Interviewer: The target is a Ycf34 family protein from Synechococcus, or possibly one domain of it: MCICLDCSWIQRCTAYHRVEKEHGVPHLNQNPDFIPLNPQIHICVQEVENSWGVEWDVRGCNSFQAK

The starting binder is a nanobody: EVQLVESGGGVVQPGGSLRLSCAASGFTFEYSLLHWVRQAPGKGPEWVSSIFSHGFFILYADSVKGRFTISRDNSKNTLYLQMNSLRPEDTALYYCARTSHGHGSSYRSYLEGKYSSQGTLVTVSS

Predicted complex (target, then binder):
Amino acid sequence: MCICLDCSWIQRCTAYHRVEKEHGVPHLNQNPDFIPLNPQIHICVQEVENSWGVEWDVRGCNSFQAK
Amino acid sequence: EVQLVESGGGVVQPGGSLRLSCAASGFTFEYSLLHWVRQAPGKGPEWVSSIFSHGFFILYADSVKGRFTISRDNSKNTLYLQMNSLRPEDTALYYCARTSHGHGSSYRSYLEGKYSSQGTLVTVSS
């Protein structure tokens, strides 16, 4: 999972909004307006049932602010 | 039908450069999230880089940052990967792919494109 779950910007963050979309989960905010500085996004690819599954992970972020 | 066809691979010495191309068809290229993924012999797939429509977000794996540059040309439906300062560990079969949202497993997102080509082989050796 990603550090965004512990970040005070989570409901406004455009990077987390993209993570929600890519994981097919409901958005916390339909209109995020905060553009974070240098989110360190990693995409993990794994073989799953004759396909390549993906998981998005934010491992760091220069705009991170603990809740 | 989604088709993604890679080209531009070859044999190159360490420190060399190659530019990979990915010709795309069968989907709305302009709005797609596109990826490069590589697979070395005997290893699982490794994500390399991603680019959103019009270059809004560009992402790189730590192992390639500063050496590889992803780009797209929406007028030609073509995705590119410029690879500089190549190392032996970059040797792999390179695929381009797009994200799709599937079902039937624990993963909610999948890479689509592996069905349309065999990838393009990059060999970095002295």
């Amino acid at each position: 999972m990603c550090i965004c779950l512990d970040c005070s910007w989570i409901q406004r963050c455009t990077a987390y909004h993209r993570v929600e979309k890519e994981h097919g989960v409901p958005h916390l905010n339909q209109n995020p307006d905060f553009i974070p500085l240098n989110p360190q996004i990693h995409i993990c690819v794994q073989e799953v049932e004759n396909s390549w599954g993906v998981e998005w992970d934010v491992r760091g972020c220069n705009s991170f602010q603990a809740k | 039908e989604v088709q993604l066809v890679e080209s531009g691979g070859g044999v190159v010495q360490p420190g060399g450069s190659l530019r990979l191309s990915c010709a795309a068809s069968g989907f709305t290229f302009e709005y797609s999230l596109l990826h490069w993924v590589r697979q070395a012999p005997g290893k699982g797939p490794e994500w390399v880089s991603s680019i959103f429509s019009h270059g809004f977000f560009i992402l790189y794996a730590d192992s390639v940052k500063g050496r590889f540059t992803i780009s797209r040309d929406n007028s030609k439906n073509t995705l590119y990967l410029q690879m500089n300062s190549l190392r032996p560990e970059d040797t792999a079969l390179y695929y381009c792919a797009r994200t799709s949202h599937g079902h039937g497993s624990s993963y909610r997102s999948y890479l689509e494109g592996k069905y349309s080509s065999q990838g393009t082989l990059v060999t970095v050796s002295s």

How does it sit?

Designer: Numbering each chain sequentially, binder V37, P45, Y95 and L111 gather around target W52, while binder L33 and F52 lean on target W56. The binder's long loop pairs with a target strand through backbone hydrogen bonds and reaches target E22 and H23 on a helix. All structures and effects here come from computing and comparing predicted complexes, not from measurement.

Interviewer: Binder R108 rests on target H23 and hydrogen-bonds to its backbone. Suppose the first step is R to K at position 108. What happens to binding?

Designer: Probably little change. Lysine keeps the charge but only grazes target H23, suggesting that the hydrogen bond contributes little. The start remains the working design.

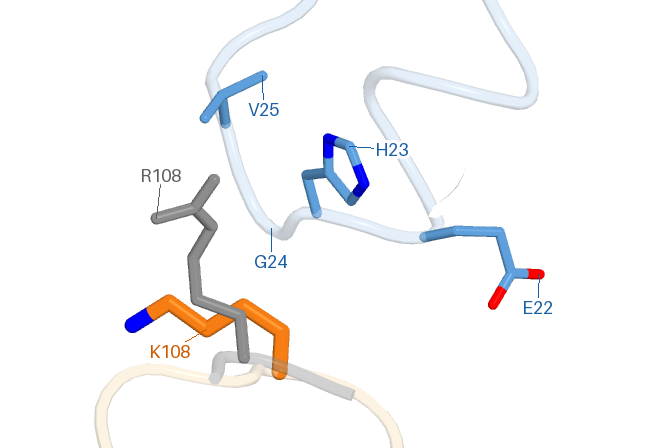
R to K at position 108, with the old side chain gray, the new one orange, and target E22, H23, G24 and V25 blue. Dashes in these pictures mark polar contacts in a single prediction; only those that persist from model to model count as bonds in the text.

Interviewer: Binder Y110 touches target S51 and G53; binder L111 touches target V45, W52 and V54. Does Y to F at position 110, with L to D at 111, weaken or strengthen association?

Designer: Neither, by prediction, so neither stays. Binder F110 keeps target G53, while D111 loses its packing and its backbone bond to target W52. The pose shifts, and new contacts, including binder S53 bonding to target E22, may compensate.

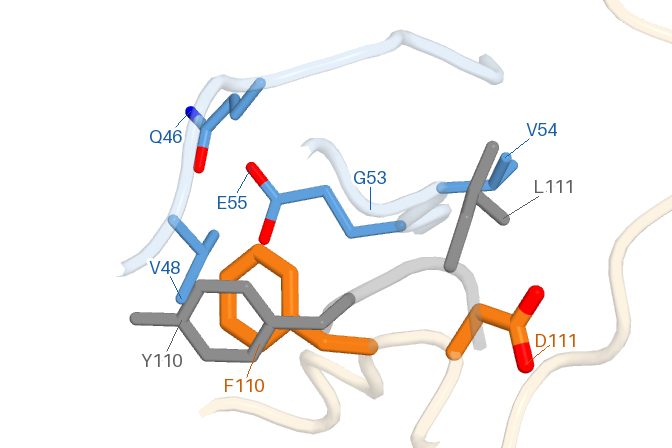
Y to F at 110 and L to D at 111, old binder overlaid on the new pose, near target V48, G53 and V54.

Interviewer: Does R to T at position 108, replacing that arginine on target H23, strengthen or weaken the complex?

Designer: It is expected to do neither, and arginine stays. Threonine just brushes target V54, and binder Y115 gains target S51. Again the arginine looks dispensable.

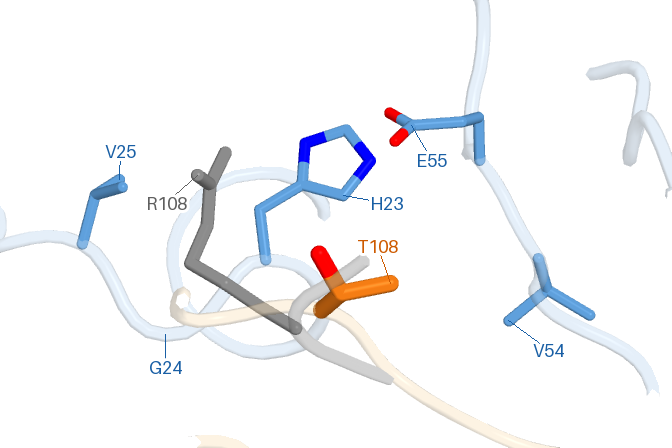
R to T at position 108, near target H23, G24 and V54.

Interviewer: Binder F52 lies against target R18 and W56. Is F to Y at position 52, together with R to T at 108, bad news for binding?

Designer: The prediction is neutral, and neither is kept. Tyrosine holds both partners, presumably because the ring survives, while binder T108 has no lasting contact.

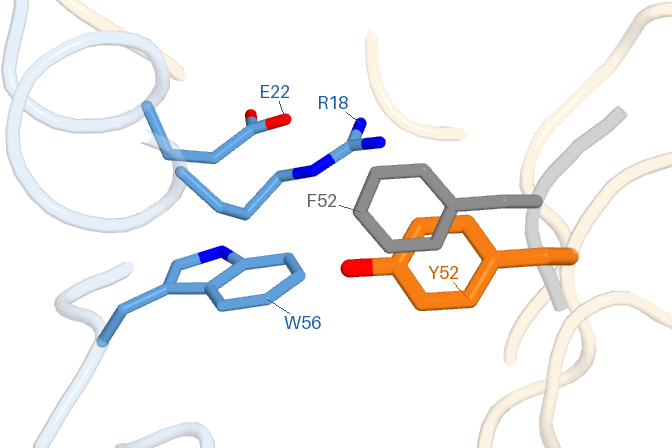
F to Y at position 52, near target R18, E22 and W56.

Interviewer: Binder L33 touches target W56, and binder Y115 hardly reaches target N50. Suppose we take L to E at position 33 and Y to I at 115?

Designer: Binding would likely improve, and both enter the working design. Binder E33 forms a salt bridge with target R18, despite the like charge of target E22 nearby. Binder I115 settles on target N50, and binder A97 meets target W52. Charge pairing and closer packing may outweigh two hydrogen bonds lost elsewhere, but neither mutation can be credited alone.

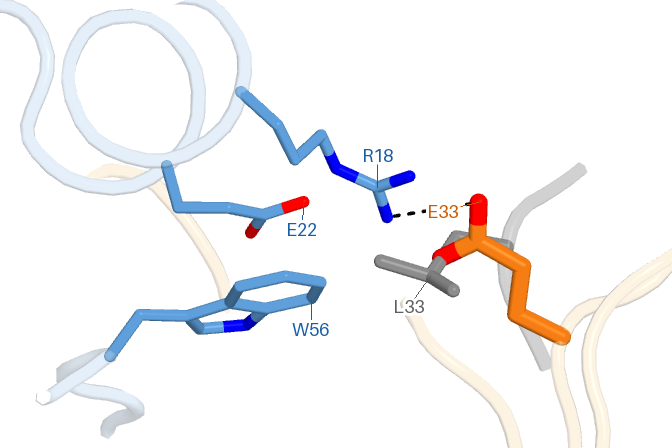
L to E at position 33, near target R18, E22 and W56.

Interviewer: Binder R108 now touches target E22, H23 and G24. Binder S109 hydrogen-bonds to target E22 and pairs backbones with target V54. Does R to P at position 108, with S to I at 109, weaken or strengthen association?

Designer: It weakens in the model, so both are dropped. Proline keeps target H23 and G24, and isoleucine touches target E22, but both bonds at 109 vanish, plausibly loosening the loop.

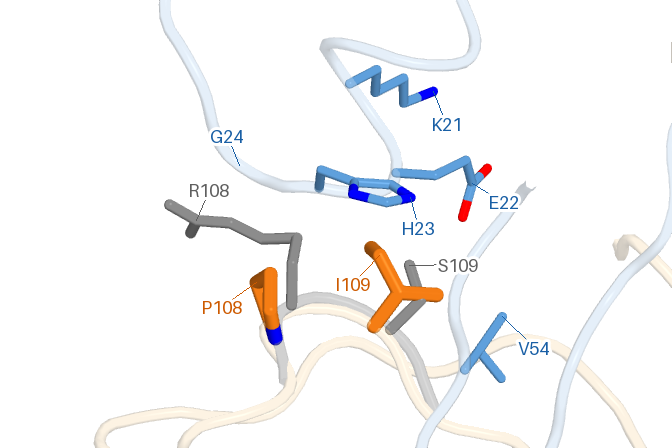
R to P at 108 and S to I at 109, near target E22, H23 and V54.

Interviewer: Binder Y110 covers target V48, W52 and G53. Does Y to L at position 110 strengthen or weaken the complex?

Designer: It likely weakens it, so tyrosine stays. Leucine finds no stable contact, and the pose shifts. A flat ring probably suits the surface over target G53, which has no side chain, better than a branched group does.

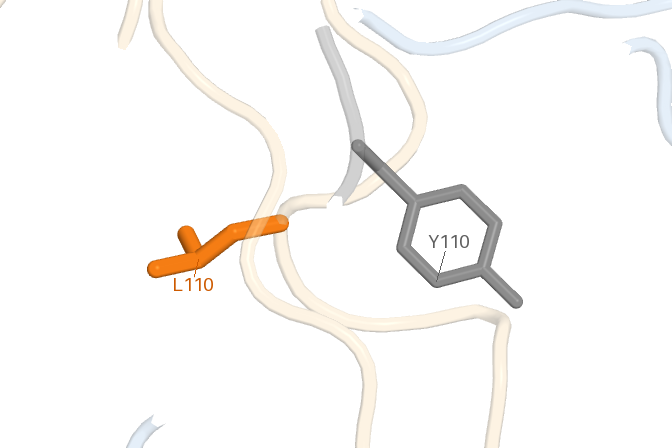
Y to L at position 110, with the old binder overlaid on the new pose.

Interviewer: Frankly, is S to I at position 109 with Y to L at 110 bad news? That replaces the partners of target E22 and G53 together.

Designer: Yes, predicted binding suffers, and the pair is discarded. Isoleucine keeps the backbone bond to target V54 but loses the bond to target E22; leucine rests only on target S51. Either change could contribute.

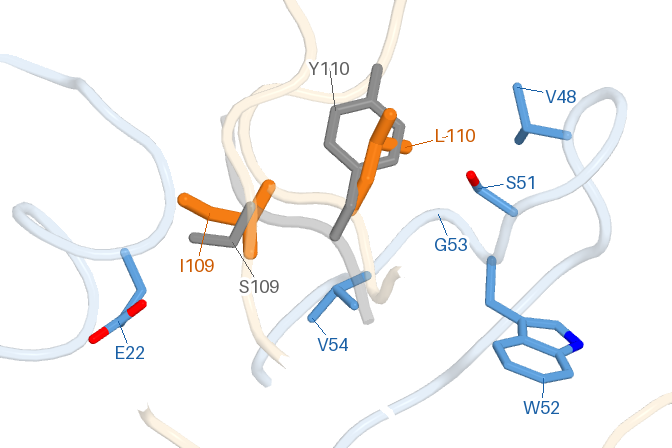
S to I at 109 and Y to L at 110, near target E22, S51, G53 and V54.

Interviewer: Suppose S to I at position 109 comes alone, removing the hydroxyl beside target E22?

Designer: Binding would probably weaken, so serine stays. Isoleucine fits against target E22 and V54 with the backbone pairing intact, which points to the missing side-chain hydrogen bond or the added bulk.

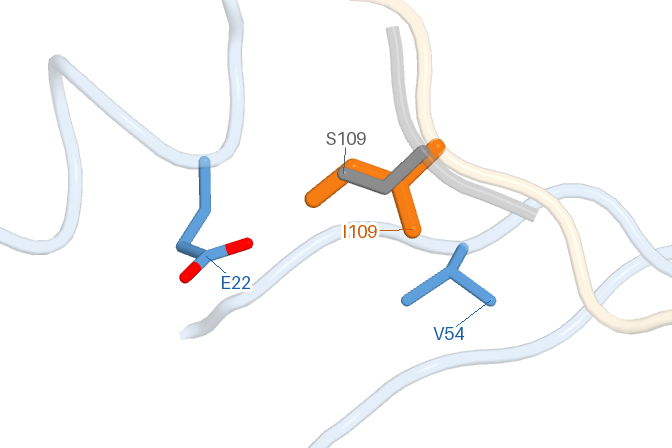
S to I at position 109, near target E22 and V54.

Interviewer: Binder L59 touches target I41 and I43. Does L to M at position 59, with S to R at 109 beside target E22, weaken or strengthen association?

Designer: The computed association weakens, and neither stays. Methionine trades target I43 for W56. Arginine loses both of serine's bonds and approaches the positive target K21. Repulsion may contribute, though this step doesn't separate the mutations.

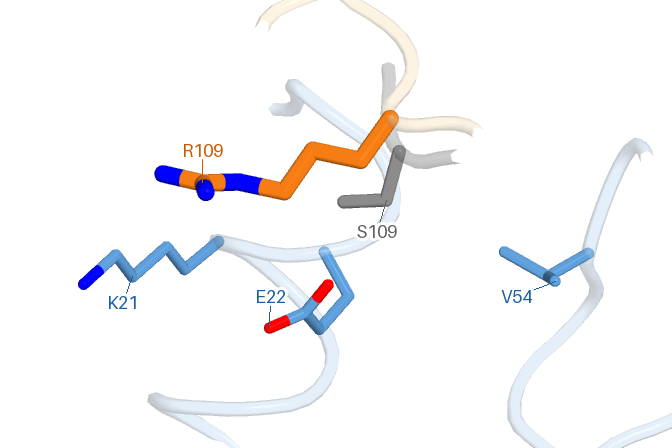
S to R at position 109, near target K21, E22 and V54.

Interviewer: Binder R108 still lies along target E22, H23 and G24. Does R to A at position 108 strengthen or weaken the complex?

Designer: It is predicted to strengthen it, and alanine joins the working design. It touches only target H23, but binder H101 gains a hydrogen bond to target E22, and binder S109 nestles against that glutamate. A very small side chain may let its neighbours settle in a way that lysine and threonine, on the starting design, do not.

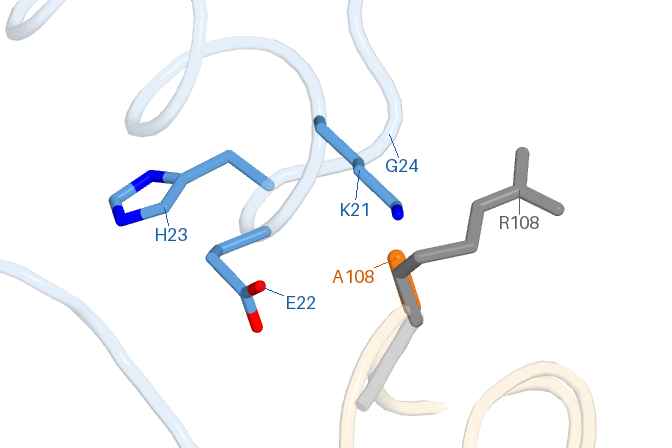
R to A at position 108, near target K21, E22, H23 and G24.

Interviewer: With binder S109 snug against target E22 and V54, is S to Y at position 109 bad news?

Designer: Yes, modelled binding suffers badly, and serine stays. Tyrosine gains a hydrogen bond to target W56, but target E22 loses its bonds to binder positions 101 and 109, and binder E33 loses its salt bridge. The large ring seems to disrupt the contacts along the helix.

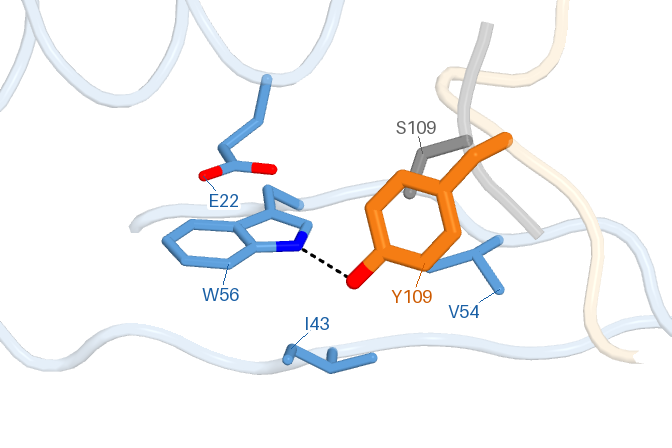
S to Y at position 109, near target E22, V54 and W56.

Interviewer: Suppose that same serine undergoes S to I at position 109, now with alanine next door?

Designer: Binding would probably weaken again, so it isn't kept. Isoleucine still touches target E22 and V54, but neither it nor binder H101 hydrogen-bonds to the glutamate. Nonpolar contact appears a poor substitute.

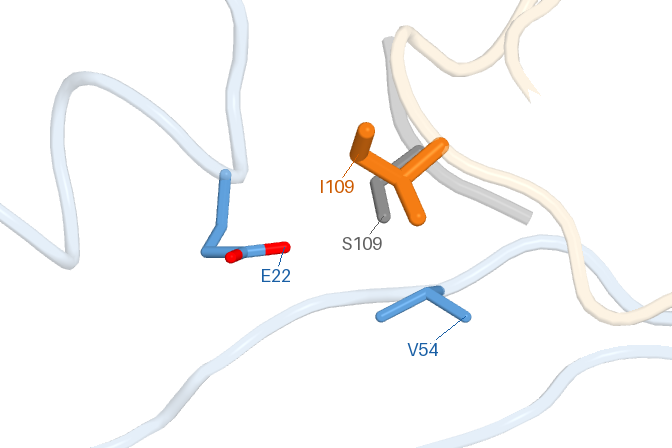
S to I at position 109, beside target E22 and V54.

Interviewer: Binder F52 touches target W56. Binder K114 forms a salt bridge with target E47 and lies on target W52. Does F to D at position 52, with K to Q at 114, weaken or strengthen association?

Designer: It weakens greatly in the prediction, and both are dropped. Neither new residue keeps a consistent contact. Aromatic packing and a charge pair disappear together, so their shares of the loss are unknown.

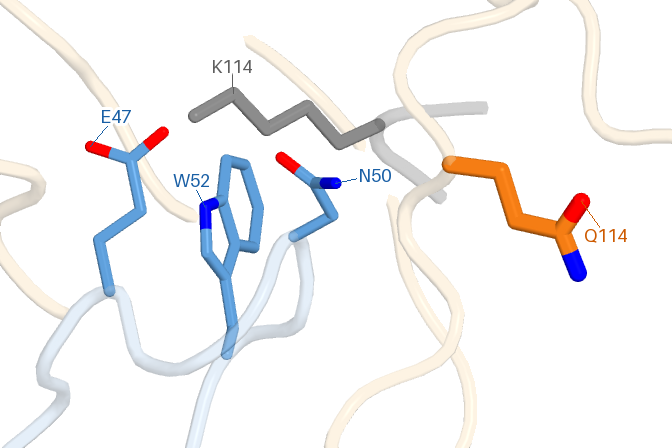
K to Q at position 114, near target E47, N50 and W52.

Interviewer: Binder T99 skims target E22, and binder Y110 still covers target V48, W52 and G53. Does T to I at position 99, with Y to I at 110, strengthen or weaken the complex?

Designer: A much weaker complex is expected, so neither stays. Binder I99 remains marginal, I110 only grazes the target strand, and binder S109 loses its packing. Losing the ring is a plausible cause, though it isn't isolated here.

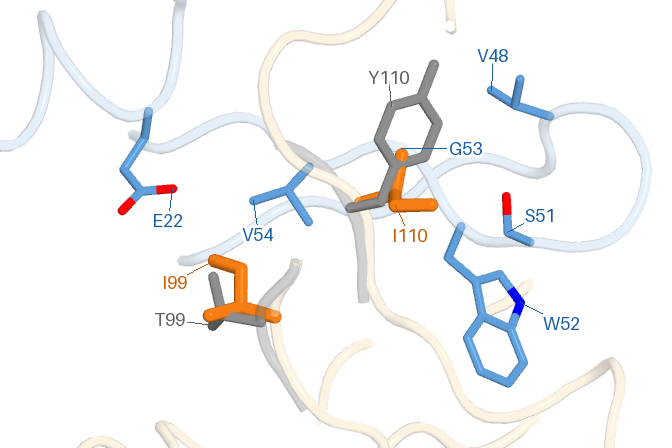
T to I at 99 and Y to I at 110, near target E22, V48, W52 and G53.

Interviewer: Binder S50 scarcely meets target I43, and binder I115 rests on target N50. Suppose the step is S to V at position 50 and I to L at 115?

Designer: Binding would probably fall sharply, so both are set aside. Each keeps much the same contact, which leaves the drop unexplained locally. Elsewhere, binder W47 loses target H42, and binder H101 loses its bond to target E22.

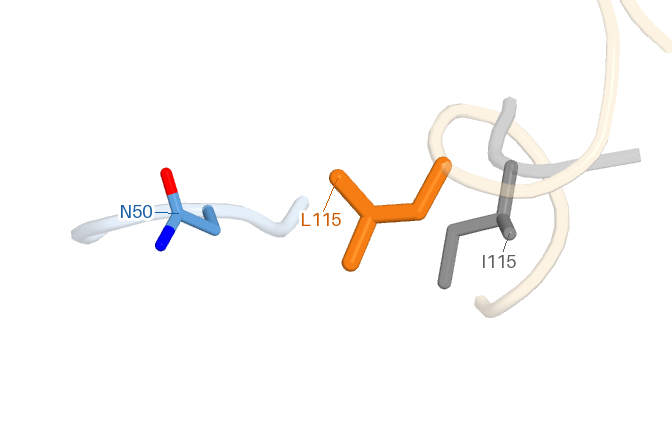
I to L at position 115, near target N50.

Interviewer: Does Y to L at position 110, removing the ring from target V48, W52 and G53, weaken or strengthen association in this working design?

Designer: Predicted association weakens greatly, and tyrosine stays. Leucine merely brushes target W52 and G53, while binder H101 loses its bond and S109 its packing. The ring may brace the whole loop.

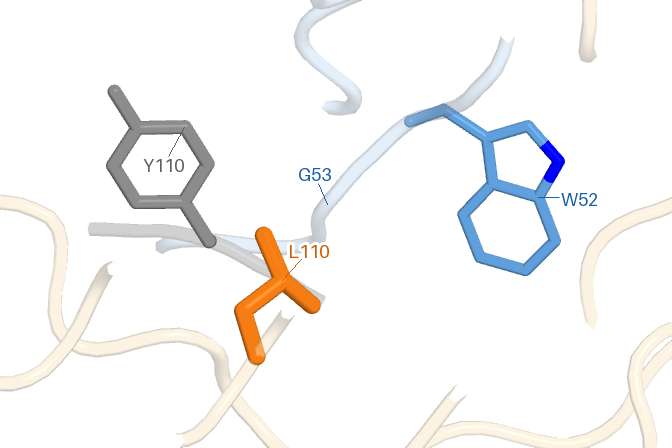
Y to L at position 110, old binder overlaid on the new pose, near target W52 and G53.

Interviewer: Does K to P at position 114, replacing the lysine on target E47 and W52, strengthen or weaken the complex?

Designer: It likely weakens it, so lysine stays. Proline still touches target W52 but cannot form the salt bridge. As with glutamine, the missing charge may matter, and so may proline's rigidity.

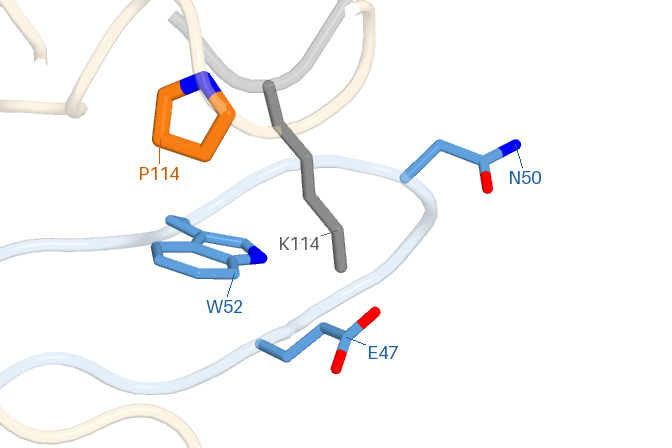
K to P at position 114, near target E47, N50 and W52.

Interviewer: Binder A108 touches target H23. Plainly, is A to L at position 108 bad news?

Designer: Yes, computed binding suffers heavily, and alanine stays. Leucine moves onto target E22, which loses its bond to binder H101 and its packing with binder S109. Bulk here probably crowds out those contacts.

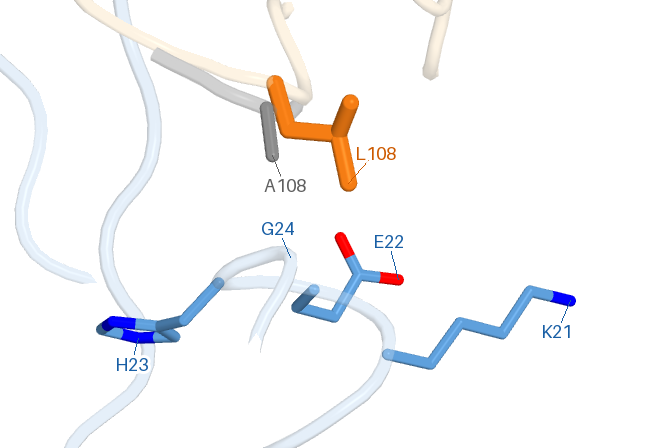
A to L at position 108, near target K21, E22, H23 and G24.

Interviewer: Which design comes out best overall?

Designer: The one with L to E at position 33, R to A at 108 and Y to I at 115: EVQLVESGGGVVQPGGSLRLSCAASGFTFEYSELHWVRQAPGKGPEWVSSIFSHGFFILYADSVKGRFTISRDNSKNTLYLQMNSLRPEDTALYYCARTSHGHGSSYASYLEGKISSQGTLVTVSS

It is predicted to bind far better than the start, with moderate confidence in the modelled interface.

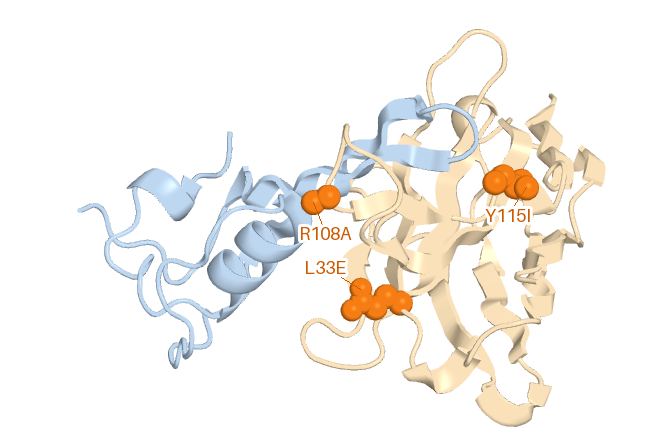
The final complex, target pale blue and binder pale orange, with side chains that differ from the start as orange spheres.

Interviewer: What does this target want from a binder?

Designer: The predictions favor hydrophobic cover for target W52 and W56, supplied here by binder V37, P45, F52, Y95, A97 and L111, with complementary charges nearby: binder K114 facing target E47, and binder E33 facing target R18. That glutamate's benefit is seen only together with binder I115 on target N50.

In the binder's loop, they favor a tiny alanine at 108, a small hydrogen-bonding serine at 109 that shares target E22 with binder H101, and an aromatic ring at 110 over target G53. They argue against leucine at 108, bulky or positive residues at 109, branched aliphatic side chains at 110, and giving up the lysine at 114.